Shaping a minibinder against an Arthrobacter STAS/SEC14 domain protein

The target, a STAS/SEC14 domain-containing protein from Arthrobacter: MGRVAGAVDAAAADISRSGDGIISVDLPRGAAFTDEVAVSTSSQLQVLSGGRPCRVLMRLKGVASISRMARSMLGRQTNASAIALVGESPVDRVIANFVLGAEPSDCPVRYFDSEPQALEWLERDNAA

The starting design, a 63-residue minibinder: MPYTEDDLAEYSDAIAELFIPQDPELSFENGRLRVLTASGEVYDFDTVIRKAQAYAERKERNQ

Modelled complex:
């Protein structure tokens, strides 16, 4: 008796740049935020920003886990001038708190439960 | 009584403060946090919340 096993590929962040110059980072719902995803995300941010400081919106949509390295890389190993973390559940808030509290960041990092508020914050001149 | 996502929300800061120094990996099943520390300790959700409550109470007394 055989069953066709579905291959579960490593999750990859969907990263795009808006007309406003904000770079959005989306993980698939229920994804693991692994070392590989963190390194890939950082590399893509560098490419999309052209090596210049950029404003980042990161959407946390029920991420199932976060690795030690992924947690430490946010806010330190990115070319970001500000990072808004947007979540919709207590799970997302816990993830964000671990990110915010683990290591000092090189830029402002803030958690929101409202994407419009996050975008407003990113558009303000408070990155300095 | 079992703890819920409301408890996770209420104690999210305490959880982070208590466990960040233990360099943990975090995972969730049905919104229930599980903490795996760098030393290999595993804490299920109910234990995480109980420890966070105790930590928050101690911190409040020491302020």
């Amino acid at each position: 008796m055989g069953r066709v096993a579905g291959a579960v590929d490593a999750a990859a962040a969907d990263i795009s740049r808006s007309g406003d110059g904000i770079i959005s980072v989306d993980l698939p719902r229920g994804a693991a935020f692994t070392d590989e995803v963190a390194v890939s995300t950082s590399s893509q941010l560098q490419v999309l920003s052209g090596g210049r400081p950029c404003r980042v919106l990161m959407r946390l949509k029920g991420v199932a886990s976060i690795s030690r390295m992924a947690r430490s890389m946010l806010g330190r190993q990115t070319n970001a001038s500000a990072i808004a973390l947007v979540g919709e559940s207590p799970v997302d808030r816990v993830i964000a708190n671990f990110v915010l509290g683990a290591e000092p960041s090189d830029c402002p990092v803030r958690y929101f439960d409202s994407e419009p508020q996050a975008l407003e914050w990113l558009e303000r001149d408070n990155a300095a | 009584m079992p703890y819920t996502e409301d408890d996770l929300a209420e104690y999210s800061d305490a959880i982070a403060e208590l466990f960040i120094p233990q360099d943990p990996e975090l995972s969730f099943e049905n919104g229930r946090l599980r903490v795996l520390t760098a030393s290999g300790e595993v804490y299920d959700f109910d234990t995480v919340i109980r420890k966070a409550q105790a930590y928050a109470e101690r911190k409040e007394r020491n302020q």

The site has two parts. The binder's first helix lies against a helical patch of the target running from P90 to G101, while its first strand pairs with the target's loop at A64 and I66, near the arginines R68 and R71. Below, residues numbered 63 or higher are the target's, and lower numbers are the binder's. All structures and binding effects here are computed, and none comes from a laboratory measurement.

Is the binder with A9K/D23E weaker or stronger? Weaker, by prediction. In the first helix, K9 rests on target P90 as alanine did. In the loop before the strand, D23 formed salt bridges with target R68 and R71, whereas E23 keeps only a backbone hydrogen bond to R68. The longer acid may be poorly placed, though the two substitutions cannot be judged separately.

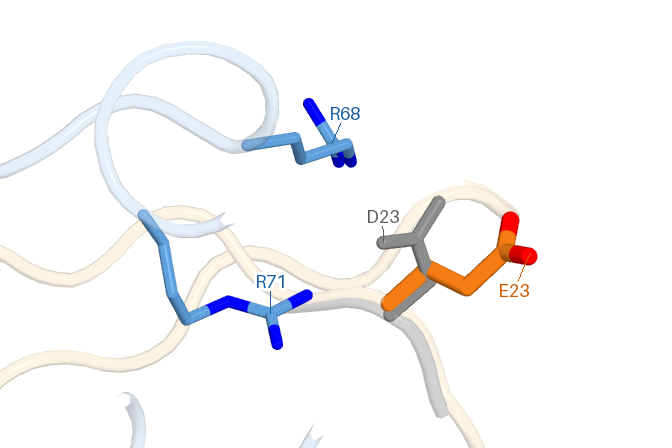
D23E beside target R68 and R71, with the old side chain gray, the new one orange and the target's residues blue. In every panel, a dashed line is a polar contact in that particular model; the text goes by what most predictions agree on, which may be fewer bonds.

Does E5L leave binding intact? Yes, predicted binding is essentially untouched. Early in the first helix, E5 leans on target P90, and leucine only grazes P90 and V91. It probably buries too little surface to matter, and the starting design remains the running best.

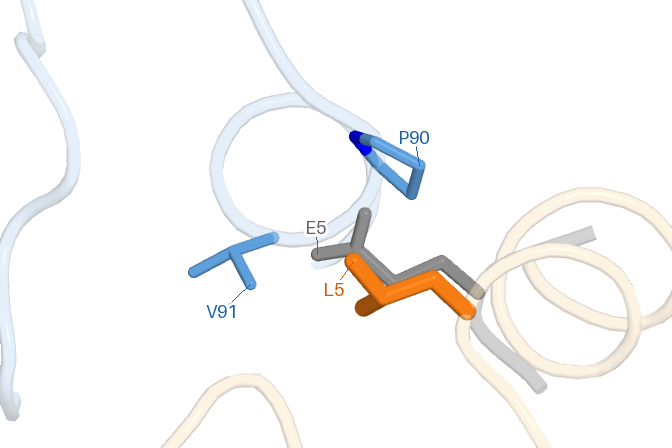
E5L with target P90 and V91.

Would L8W/S27R tighten or loosen the grip on the target? Loosen it greatly, the prediction says. Helix residue L8 nestles against target P90, V91 and V94, while strand residue S27 brushes A64 and S65. The variant cannot be placed reliably on the target. Tryptophan may crowd the patch, but the arginine could also contribute.

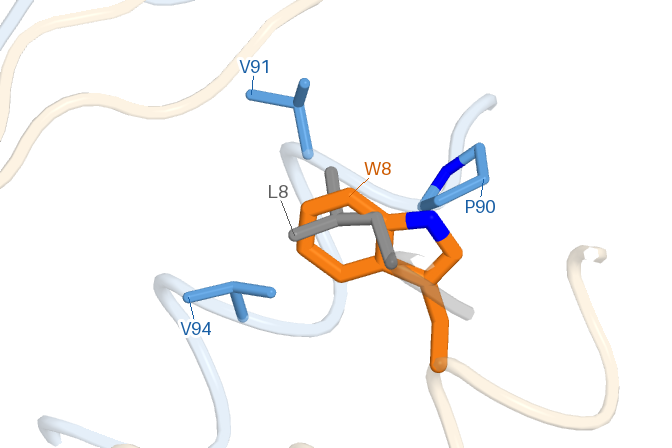
L8W with target P90, V91 and V94.

Would you expect L26A to loosen this binder's hold? No, the computed hold is about the same. Alanine gives up the leucine's side-chain contact with target I66 but still meets F98 and keeps the backbone hydrogen bond to I66. Elsewhere, S12 and D13 lose hydrogen bonds to target N97, while P24 and E25 settle against the arginines. The backbone may matter most at this strand position. The running best keeps leucine.

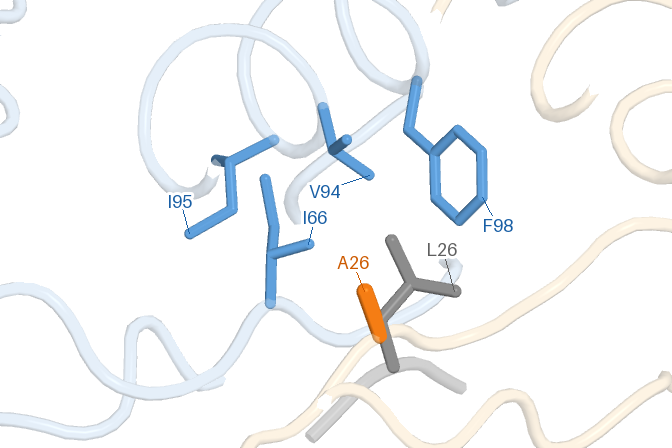
L26A with target I66, V94, I95 and F98.

Which direction does binding move with L8A? Sharply downward in the prediction, with no dependable placement on the target. A methyl group presumably cannot fill the space leucine occupied against target P90, V91 and V94. Since nothing else changes, this step shows how much the design relies on L8.

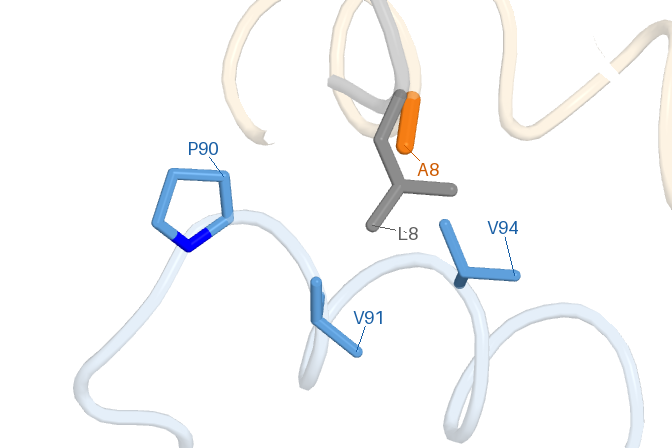
L8A with target P90, V91 and V94.

Compare the V35I variant with the running best: which binds more tightly? Neither, as they are predicted to be about equivalent. V35, in the second strand, has no lasting contact with the target. Isoleucine just reaches target F98, apparently too lightly to help, so valine stays.

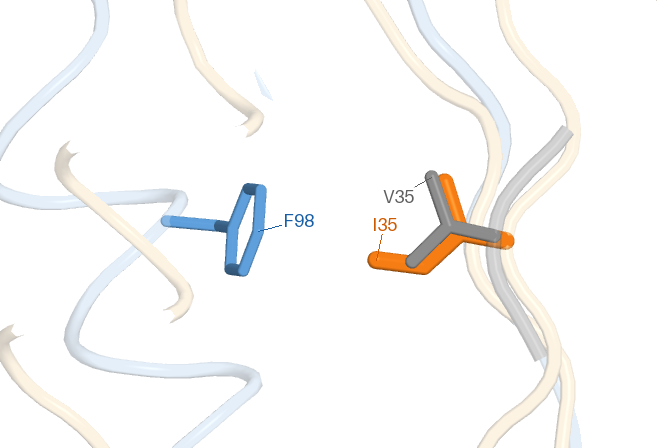
V35I with target F98.

Is the binder with P24I/S27N weaker or stronger? It is predicted to be much weaker. Loop residue P24 sits against target F98 and hydrogen-bonds through its backbone to R71, while S27 skims A64 and S65. The variant has no trustworthy bound structure. Losing proline's rigidity could unsettle the loop, though this pair does not isolate the cause.

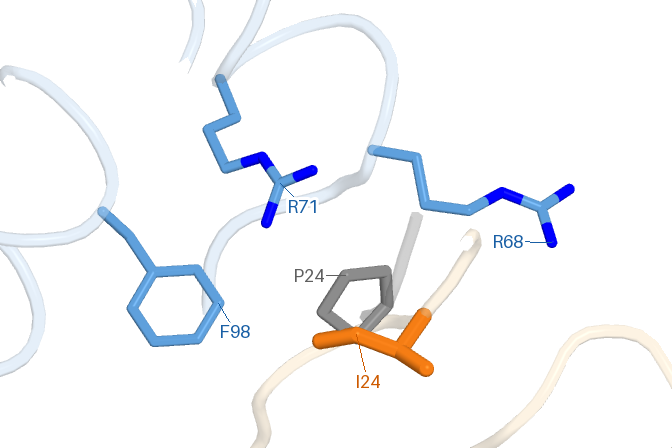
P24I with target R68, R71 and F98.

Does A38R/A54E leave binding intact? Yes, and it improves predicted binding, so both substitutions enter the running best. Loop residue A38 only grazed target R68, and arginine now puts a positive charge near it, which would ordinarily repel. Position 54, in the second helix, makes no steady contact as either residue. The contacts do not explain the gain, and neither substitution can claim it alone.

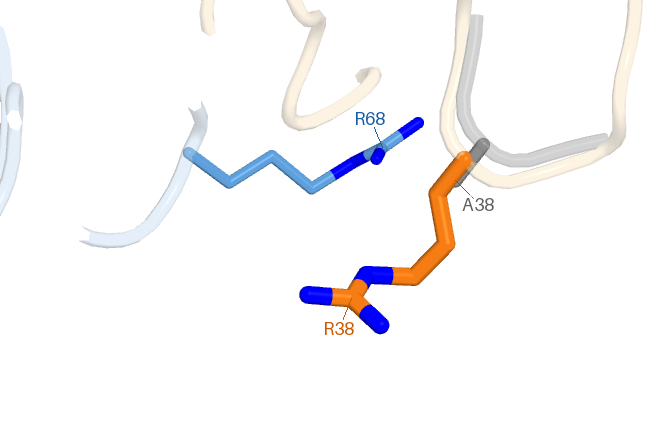
A38R with target R68.

Would A9L tighten or loosen the grip? Tighten it, as modelled, and L9 is carried forward. Alanine met only target P90, while leucine also reaches R93. An arginine's stem is a greasy surface, and covering it probably extends the hydrophobic patch beside L8. The lysine tried here earlier did not make that extra contact.

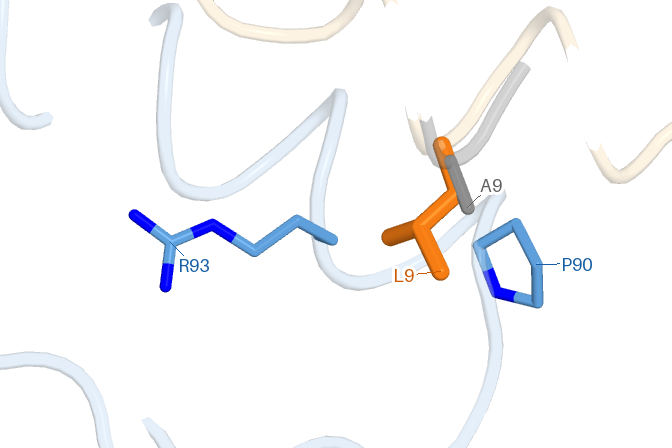
A9L with target P90 and R93.

Would you expect L26K/S27Y to loosen the hold? Yes, the predicted hold is far looser, and the variant's position on the target is uncertain. L26 lay against target I66 and F98, and S27 by now rests on S65. Since alanine was tolerated at 26, putting a charge into hydrophobic surroundings is a likelier problem than losing leucine. The bulky tyrosine may share the blame.

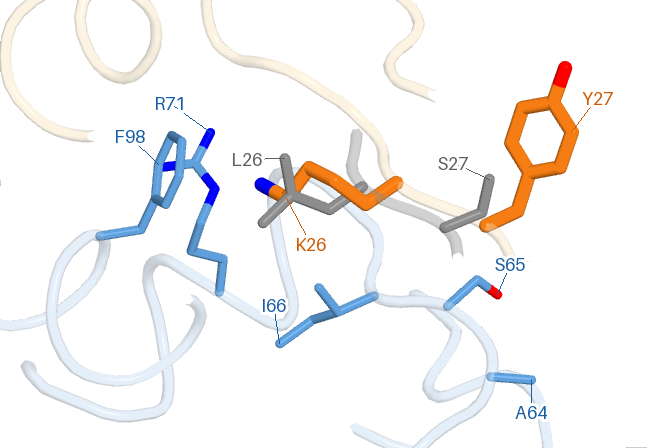
L26K/S27Y laid onto the earlier design's pose, with target A64, S65, I66, R71 and F98.

Which direction does binding move with L8I/G31A? Steeply downward, by computation. Isoleucine keeps target P90 and V94 but loses V91, which loop position 31 brushes as either glycine or alanine. R38 also moves away from target R68. Isoleucine branches closer to the backbone than leucine and may fit less well, although G31A could contribute too.

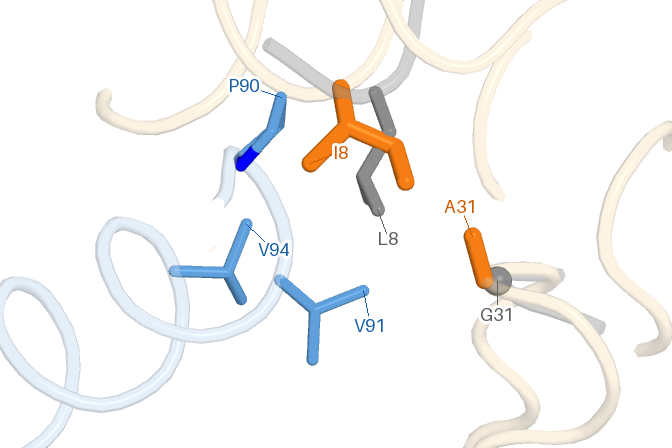
L8I/G31A with target P90, V91 and V94.

Compare the E25D variant with the running best: which binds more tightly? The E25D variant is predicted to, and it becomes the running best. At the start of the strand, aspartate keeps glutamate's contact with target S67 and its salt bridge with R68, and adds a hydrogen bond to the R68 backbone. The shorter side chain seems to place its carboxylate well enough to outweigh the loss of binder T37's backbone hydrogen bond to R68.

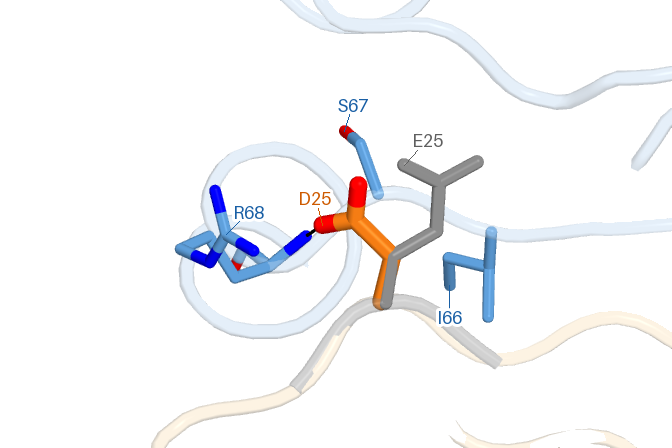
E25D with target I66, S67 and R68.

Is the binder with L8V weaker or stronger? Far weaker, in the prediction. Valine touches target P90 but falls short of V91 and V94. D23 gains a salt bridge with target R68, which evidently does not compensate. Hydrophobicity without enough reach appears insufficient here.

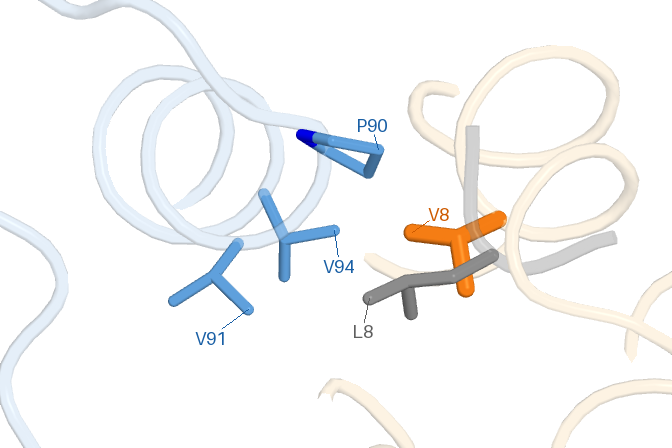
L8V with target P90, V91 and V94.

Does S12A/I20A leave binding intact? No, it severely impairs predicted binding. Both substitutions trim the first helix. Without serine's hydroxyl, position 12 holds target N97 only through its backbone, and A20 keeps F98 but no longer reaches G101. R38 comes to rest against target R68. Either loss, polar or hydrophobic, could account for the drop.

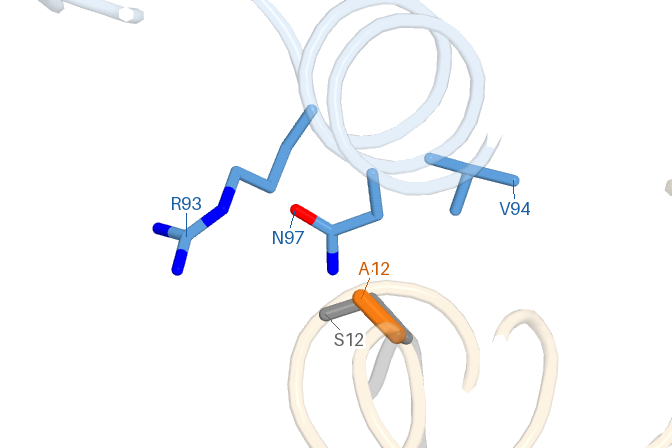
S12A with target R93, V94 and N97.

Would L8F tighten or loosen the grip? Loosen it considerably, as modelled. Phenylalanine keeps target V94 but loses P90 and V91. Its helix neighbors suffer too: E5 leaves P90, L9 leaves R93, and S12 loses its side-chain bond to N97. New contacts from D23 to R68 and from F28 to A64 do not make up for this. The ring probably pushes the helix out of position.

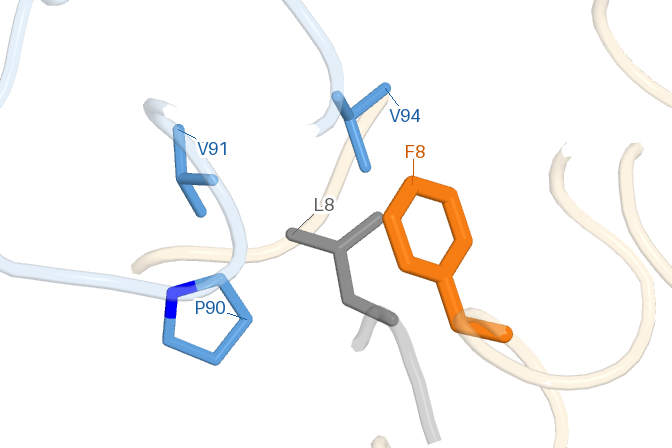
L8F with target P90, V91 and V94.

Would you expect P24Q to loosen the hold? Yes, the computed hold is much looser. Glutamine trades proline's contacts with target F98 and R71 for a backbone hydrogen bond with R68. Around it, D23 shifts from R68 to F98, L26 meets R71, and D25 loses its salt bridge with R68. This rearrangement suggests that proline holds the loop in shape for its acidic neighbors, which would fit the P24I/S27N result too.

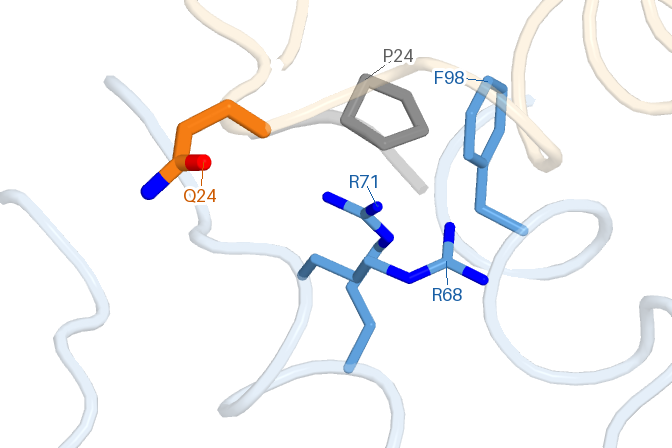
P24Q with target R68, R71 and F98.

Which direction does binding move with A16Q/L26P? A long way downward in the prediction, and no reliable complex emerges. Helix residue A16 fits against target N97 and F98, where glutamine may be too large. Proline at 26 lacks the backbone NH that strand pairing with target I66 would use, something alanine retained. Either could be responsible.

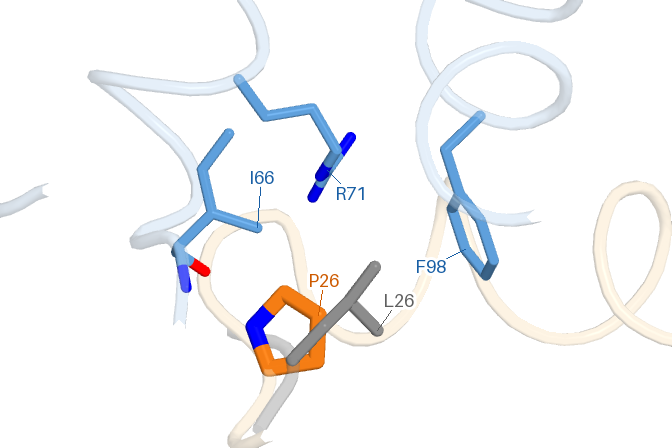
L26P laid onto the earlier design's pose, with target I66, R71 and F98.

Compare the S27E variant with the running best: which binds more tightly? Neither, since they look about equal in the prediction. Glutamate rests on target S65 as serine did, while F28 gains contact with A64 and R38 with R68. Position 27 can therefore take a longer side chain, although that does not clear the arginine, asparagine and tyrosine tried in pairs. Serine stays.

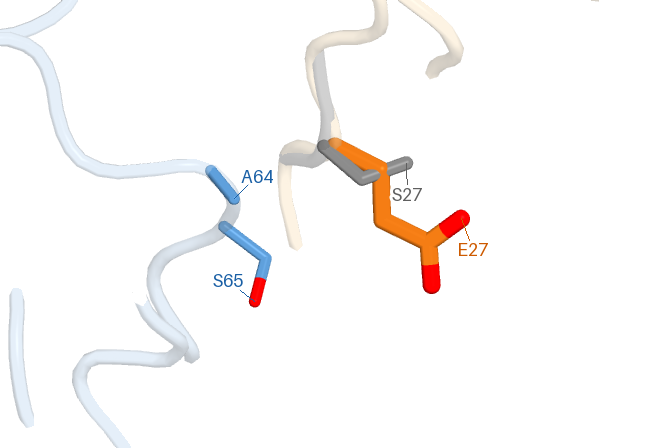
S27E with target A64 and S65.

The best design overall carries A9L/E25D/A38R/A54E. It is predicted to bind far better than the start, with a confidently modelled interface.

Its sequence: MPYTEDDLLEYSDAIAELFIPQDPDLSFENGRLRVLTRSGEVYDFDTVIRKAQEYAERKERNQ

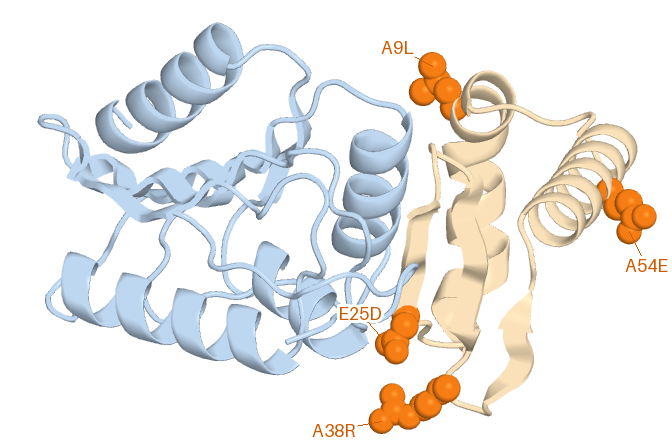
The final complex, with the target pale blue, the binder pale orange and the side chains that differ from the start as orange spheres.

On the helical side of this target, the predictions favor leucine at binder position 8, against P90, V91 and V94, and another at 9, reaching R93. The best design also holds target N97 with S12 and D13, and surrounds F98 with I15, A16, F19 and I20, though these were not tested individually. On the loop side, the predictions favor proline at 24 between aspartates at 23 and 25, facing target R68 and R71. The strand that follows pairs with target I66 and A64 through positions 26 and 28, with leucine or alanine acceptable at 26. R38 and E54 are favored as a pair, for unclear reasons, and positions 5, 27 and 35 allow some variation.

Above all, the predictions argue against making L8 smaller, larger or differently branched, and against replacing P24. With less certainty, because these substitutions came in pairs, they discourage lysine or proline at 26, lengthening D23, enlarging A16, and trimming S12 and I20.